Mutating an antibody Fv against an OmpR family response regulator

The starting design was an antibody Fv that sat across several helices and loops of its target, a DNA-binding response regulator of the OmpR family. All structures and binding outcomes described here were predicted by computation, and none was measured.

Target sequence: MPYTILVADDEPAIRTMLEVILSADGHEIVAVPDGKAALDYLRDHTPDVMLLDIKMPHMDGFEICSRVKRVKRLRDTPVLLLTGFDDDQTRDHAKLVGADDIVYKPLSGKNLRGRVNQLVAARRP

Starting design: VH: QVQLVQSGAEVKKPGASVKVSCKAFGYTFIFSPIHWVRQAPGQGLEWVGWISGRSGFANYAQKFQGRVTMTRDTSISTAYMELSRLRSDDTAVYYCARLTVLPDLKHIWGQGTMVTVSS VL: DIQMTQSPSSVSASVGDRVTIACRASESIYDWLNWYQQRPGKAPQLLIYAASNLESGVPSRFSGSGSGTDFTLTINSLQPEDFATYYCQQQLSILYTFGGGTKLEIK

Backbone model:
């Protein structure tokens, strides 16, 4: 039942908020501060879902998503991109890299938990 | 047609700097990073670094840290690589490239820019 | 940095031969490995991604295998156009690295 969720966001307040929101459903949260730390974790771990901020130092969420979706071990892991901008260019980029969802800031706890649970459930019965 | 077009060949003296440009055509520049790869005459490929088109963050190979600066101008879809304190072993062809991991996009290499460093 | 070591540095072969090129990573890169072909005077071209997947348009005589630290590119039934230099490249790290290359020459 409990899933492992990778959360990558360079803002500590956002990481803390995401941990609180997602832990409410009993999930295990791995929170990292940037794309380098995210990629380092993914070298030998397979989370059940990833929440990636698109604006991060070293490597943004689009690039991480691209790499994840190309590798057999990771490509079926759902990727939700986090963004403060809802524009056509951002949506087109997310589709190009194969993101499973886009979640817009500011975050709604109920909405976010619903989206995460829905994507993980669709991947596994 | 998707292509990367680089600035022309350069001849420099030791201690100088060189700045190579790379203009993207036919795709949305900010959707893919630009990588820089060099190849000295008769030698293998050496990765120099990459720059995000969207954010402008750059990551450099350790060998070049402190001597290389990568920038970009999204308004003209152009990436730049500047290498300073040149020495003779920096003589190489410098390529820019889109080295995408996306299966629907092809890799694109620029034509290469020869940089010759001689006294 | 993740070091990539190719062997041999060169190989002589004839049209129709089977050739195997090895690549070793200094630490596990799982299957995050690409293979490139470079003809003289040309930019490199991607052949294999994620250790074993053929890039679109690449002939089926090329194949890749391996995971972890040890990887192999195999060319079955060499053709005249296959005489080139081959590079492996790891894509696990933010910082990419290429192998030293293997020059395939006509015997």

Numbering is sequential along each chain, with HC and LC marking the binder's heavy and light chains. HC F31, HC L102 and HC L105 gathered around target L96, while CDR-H2 lay along the target loop containing P57, H58 and M59. LC W32 and LC Y96 met target R67, and LC E27 and LC E55 formed salt bridges with target R43 and R70, respectively. Each mutant was made from, and compared with, the best design so far, called the template.

HC T100E ranked far lower than the starting design. The threonine, in CDR-H3, had only grazed target R70, and with glutamate the complex could not be modelled reliably. So light a contact does not explain the loss, although an acid may have been unwelcome near target E63.

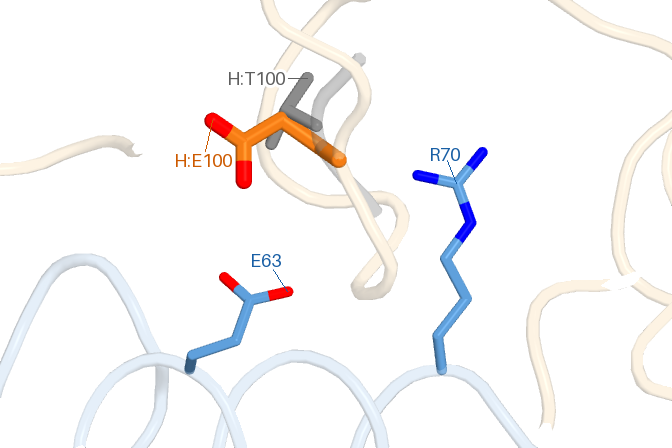
HC T100E overlaid on the template's pose near target E63 and R70, with the old side chain gray, the new one orange and target residues blue. Dashes in these pictures mark polar contacts in a single prediction; the discussion ignores those that don't recur across predictions.

With LC Y96V, computed binding went down. The CDR-L3 tyrosine had both rested against target R67 and hydrogen-bonded to it, whereas the mutant had no dependable pose. Valine is shorter and lacks a hydroxyl, so it probably could not replace either interaction.

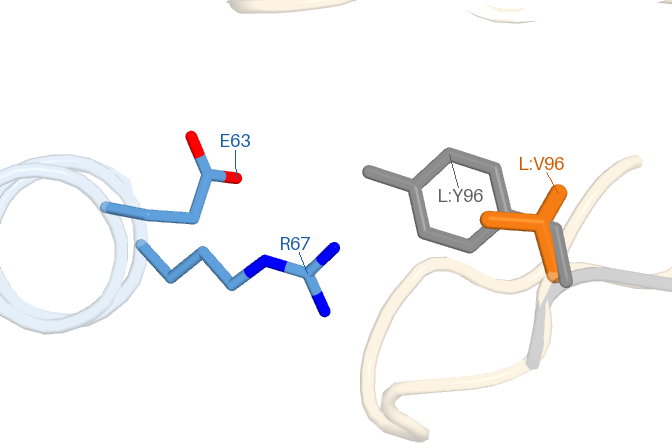
LC Y96V beside target E63 and R67.

The double mutant HC F31K with LC Y49Q scored far below the template. In CDR-H1, the phenylalanine had touched target D92, H93 and L96, with a backbone hydrogen bond to H93, while the framework tyrosine had lain against target R70. The mutant's placement was uncertain. Either exchange of a ring for a flexible polar chain could have been responsible.

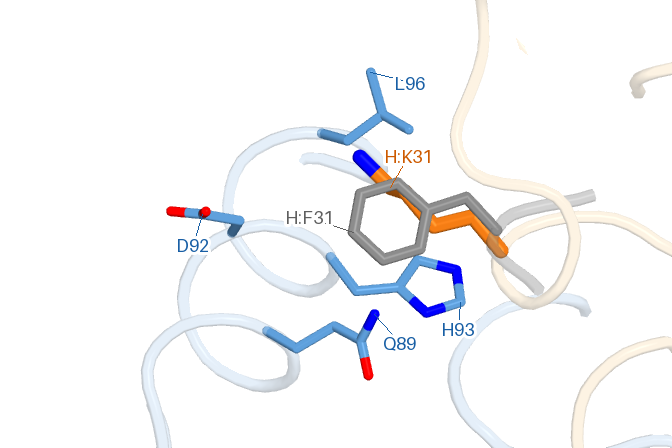
HC F31K overlaid on the template's pose, with target Q89, D92, H93 and L96.

LC Y30E ranked higher and became the template. The CDR-L1 tyrosine had contacted target R43 and D44 and hydrogen-bonded to the R43 backbone. Glutamate gave up those contacts for a salt bridge with target R73, suggesting that a complementary charge was worth more than a ring at this basic patch.

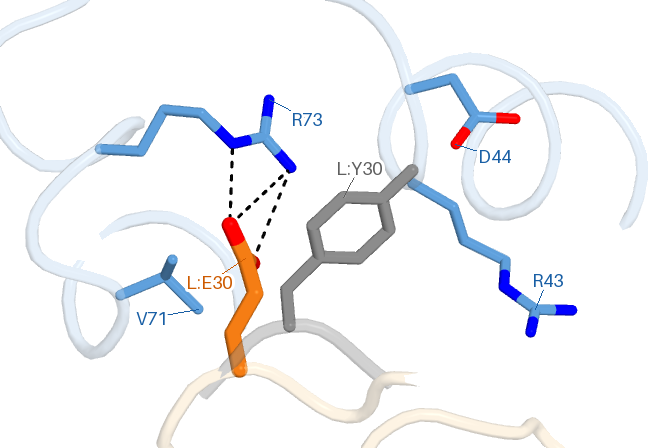
LC Y30E among target R43, D44, V71 and R73.

HC L102R made the modelled interaction much weaker. The CDR-H3 leucine had nestled against target S66, L96 and V97. Arginine kept the latter two and hydrogen-bonded to the target L96 backbone, but lost S66. Placing a charge on this largely nonpolar patch may have been costly in this template, though the contacts hardly account for so large a fall.

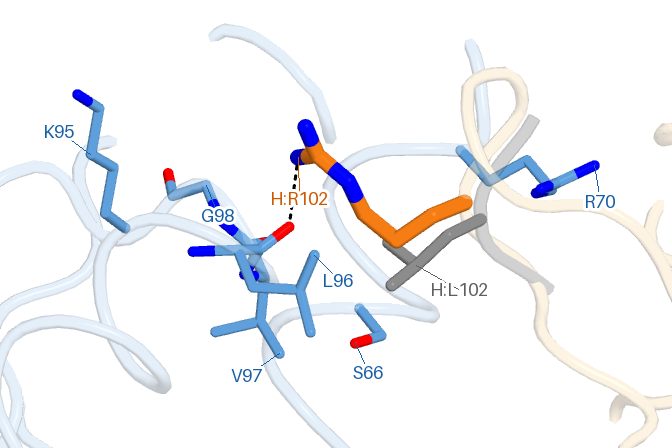
HC L102R with target S66, R70, L96 and V97.

LC L92F left computed binding about where it was, and the template kept its leucine. Both side chains leaned on target R43 from CDR-L3, and the larger ring found no additional partner.

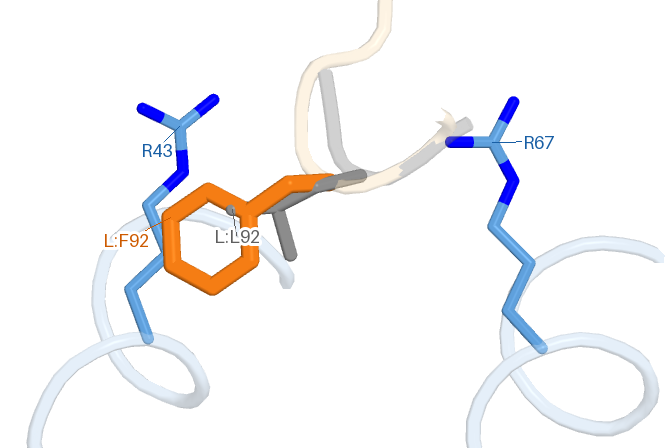
LC L92F beside target R43 and R67.

Together, HC F31I and HC N59Q underperformed by a wide margin in silico. The phenylalanine had spanned target Q89, D92, H93 and L96, and the CDR-H2 asparagine had hydrogen-bonded to the backbone of target H58. No reliable pose emerged. Branched isoleucine might have fitted the helix poorly, or the longer glutamine might have overshot its partner, but the effects could not be separated.

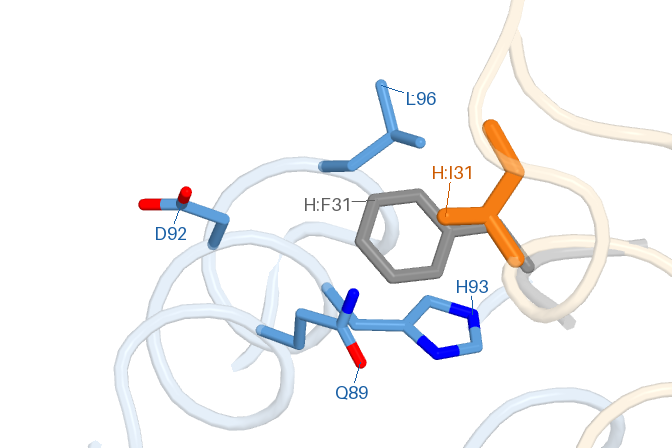
HC F31I with target Q89, D92, H93 and L96.

HC F57Y scored about level with the template and was not kept. The CDR-H2 phenylalanine had rested on target P57, and tyrosine touched H58 as well. The ring shared by both residues apparently supplied what mattered.

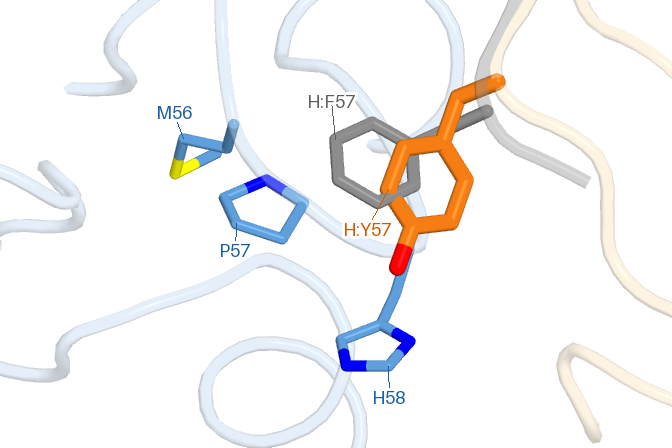
HC F57Y beside target M56, P57 and H58.

The ranking was essentially unchanged by LC E27D, so the template stood. Glutamate and aspartate each formed a salt bridge from CDR-L1 to target R43, whose flexible side chain presumably accommodated the shorter acid.

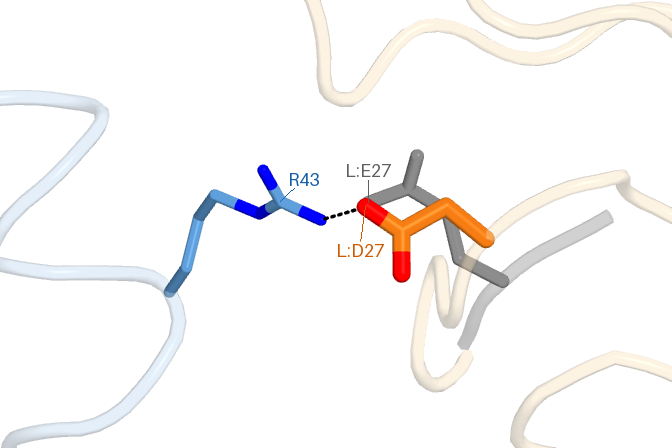
LC E27D and target R43.

HC L105I also ranked alongside the template and was set aside. Either isomer contacted target L96 from CDR-H3, consistent with a tolerance for different aliphatic shapes. A new contact between LC W32 and target V68 brought no evident benefit.

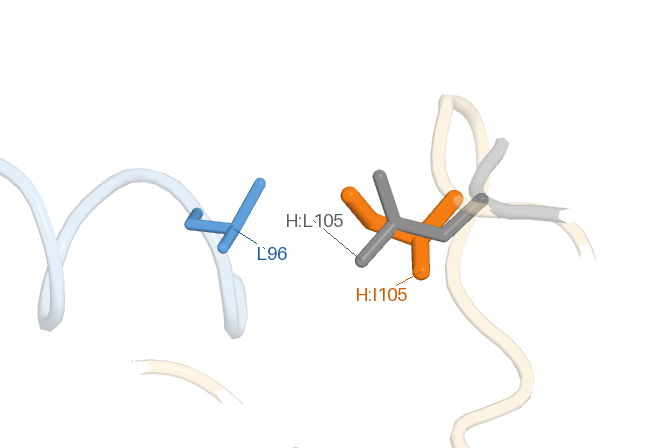
HC L105I and target L96.

When HC F31H was combined with LC E30Y, computed binding went down sharply. The mutations removed the phenyl ring from the target helix around H93 and the acid that had paired with target R73, and the mutant could not be placed with confidence. Reversing the earlier light-chain gain probably contributed, leaving the histidine's share unknown.

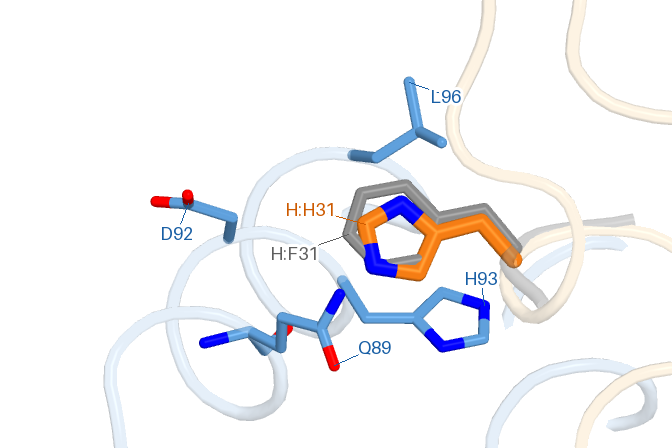
HC F31H overlaid on the template's pose, with target Q89, D92, H93 and L96.

The CDR-H2 pair HC R54Y and HC F57M scored below the template. Arginine had touched target F62 and hydrogen-bonded to H93, whereas tyrosine touched target I54 and F62 without that bond. Methionine preserved the contact with target P57, and HC S52 gained a hydrogen bond to target D60. These exchanges did not clearly explain the decline or assign it to either mutation.

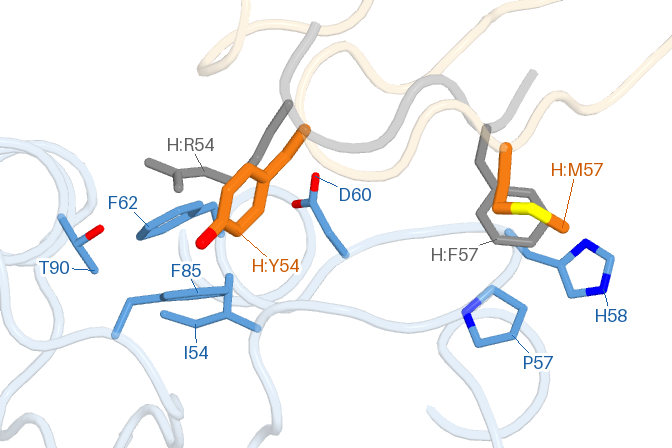
HC R54Y and HC F57M with target I54, P57, H58, D60 and F62.

LC Q91D outperformed the template in silico and was carried forward. This CDR-L3 position kept its backbone hydrogen bond to target R67 and added a salt bridge with R70, a plausible source of the gain. Heavy-chain contacts shifted too. HC R54 reached target I54 and K55, while HC F31 gained target F62 but lost D92, L96 and its backbone bond to H93.

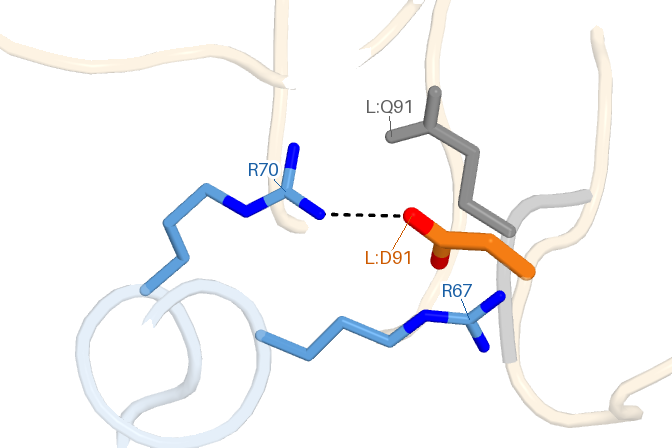
LC Q91D with target R67 and R70.

With HC R54F and LC L92F, the modelled interaction got stronger, and both entered the template. The arginine had contacted target I54 and K55, and its replacement extended that footprint to D60, F62 and F85. LC F92 still lay on target R43, while LC E30 lost some packing against target R73. Since LC L92F alone had been neutral on an earlier template, the gain more likely came from seating HC F54 among hydrophobic side chains.

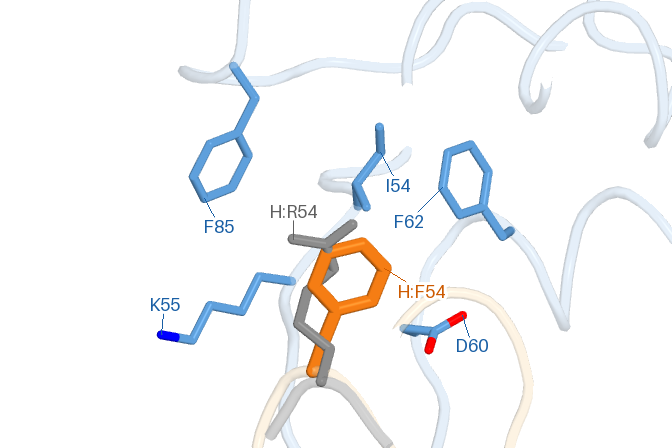
HC R54F among target I54, K55, D60, F62 and F85.

HC F57H scored about the same as the template and was not adopted. Histidine covered target P57 and H58 just as phenylalanine had, again suggesting that different flat rings could serve against this loop.

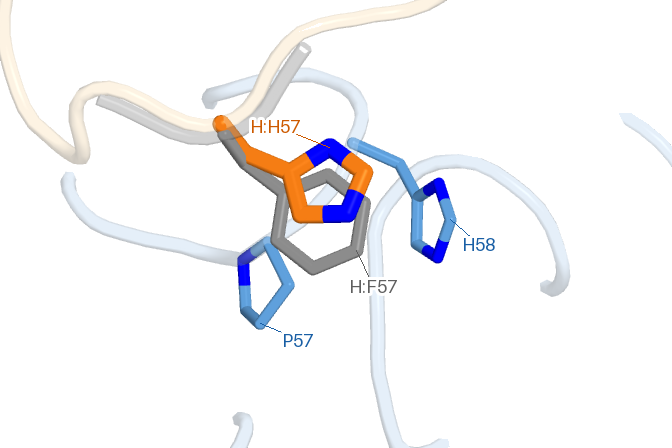
HC F57H beside target P57 and H58.

Combining HC S55T with HC L102R made little difference to computed binding, and neither was retained. In CDR-H2, threonine settled against target K55, which serine had only brushed. Arginine merely skimmed target S66, H93 and L96, giving up the leucine's closer packing. HC V101 gained target R67, but HC P33 and HC T100 lost their contacts with target E63, and HC D104 lost target L96. The threonine or the altered template may have offset the arginine's earlier penalty, but the contacts did not show how.

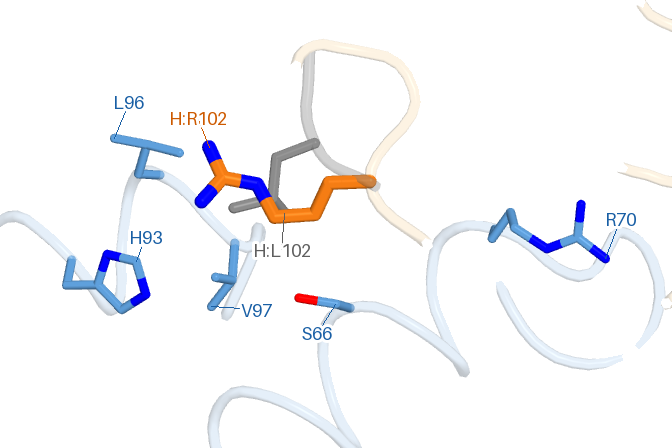
HC L102R with target S66, R70, H93, L96 and V97.

The best design carried HC R54F, LC Y30E, LC Q91D and LC L92F. It ranked far higher than the starting design, and its interface was predicted with confidence.

Final design: VH: QVQLVQSGAEVKKPGASVKVSCKAFGYTFIFSPIHWVRQAPGQGLEWVGWISGFSGFANYAQKFQGRVTMTRDTSISTAYMELSRLRSDDTAVYYCARLTVLPDLKHIWGQGTMVTVSS VL: DIQMTQSPSSVSASVGDRVTIACRASESIEDWLNWYQQRPGKAPQLLIYAASNLESGVPSRFSGSGSGTDFTLTINSLQPEDFATYYCQQDFSILYTFGGGTKLEIK

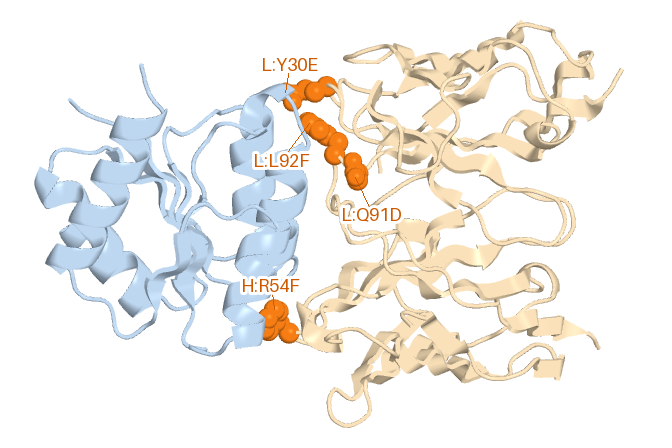
The final complex, with the target pale blue, the binder pale orange and the side chains that differ from the start as orange spheres.

Overall, the predictions favored acids facing the target's arginines and hydrophobic residues facing its nonpolar patches. Glutamate at LC 30 paired with target R73. Aspartate was favored at LC 91, although its salt bridge with target R70 was absent from the final model. Phenylalanine at HC 54 appeared to suit target I54, F62 and F85, while LC W32, LC Y96 and the CDR-L3 backbone surrounded target R67. Aliphatic side chains at HC 102 and HC 105 covered target L96.

The predictions allowed several rings at HC 57, either acid at LC 27, and leucine or phenylalanine at LC 92. They disfavored glutamate at HC 100 and valine at LC 96, and arginine at HC 102 was at best part of a neutral pair. Every mutant lacking HC F31 ranked far lower, always with a second mutation present, so keeping that phenylalanine was the cautious choice.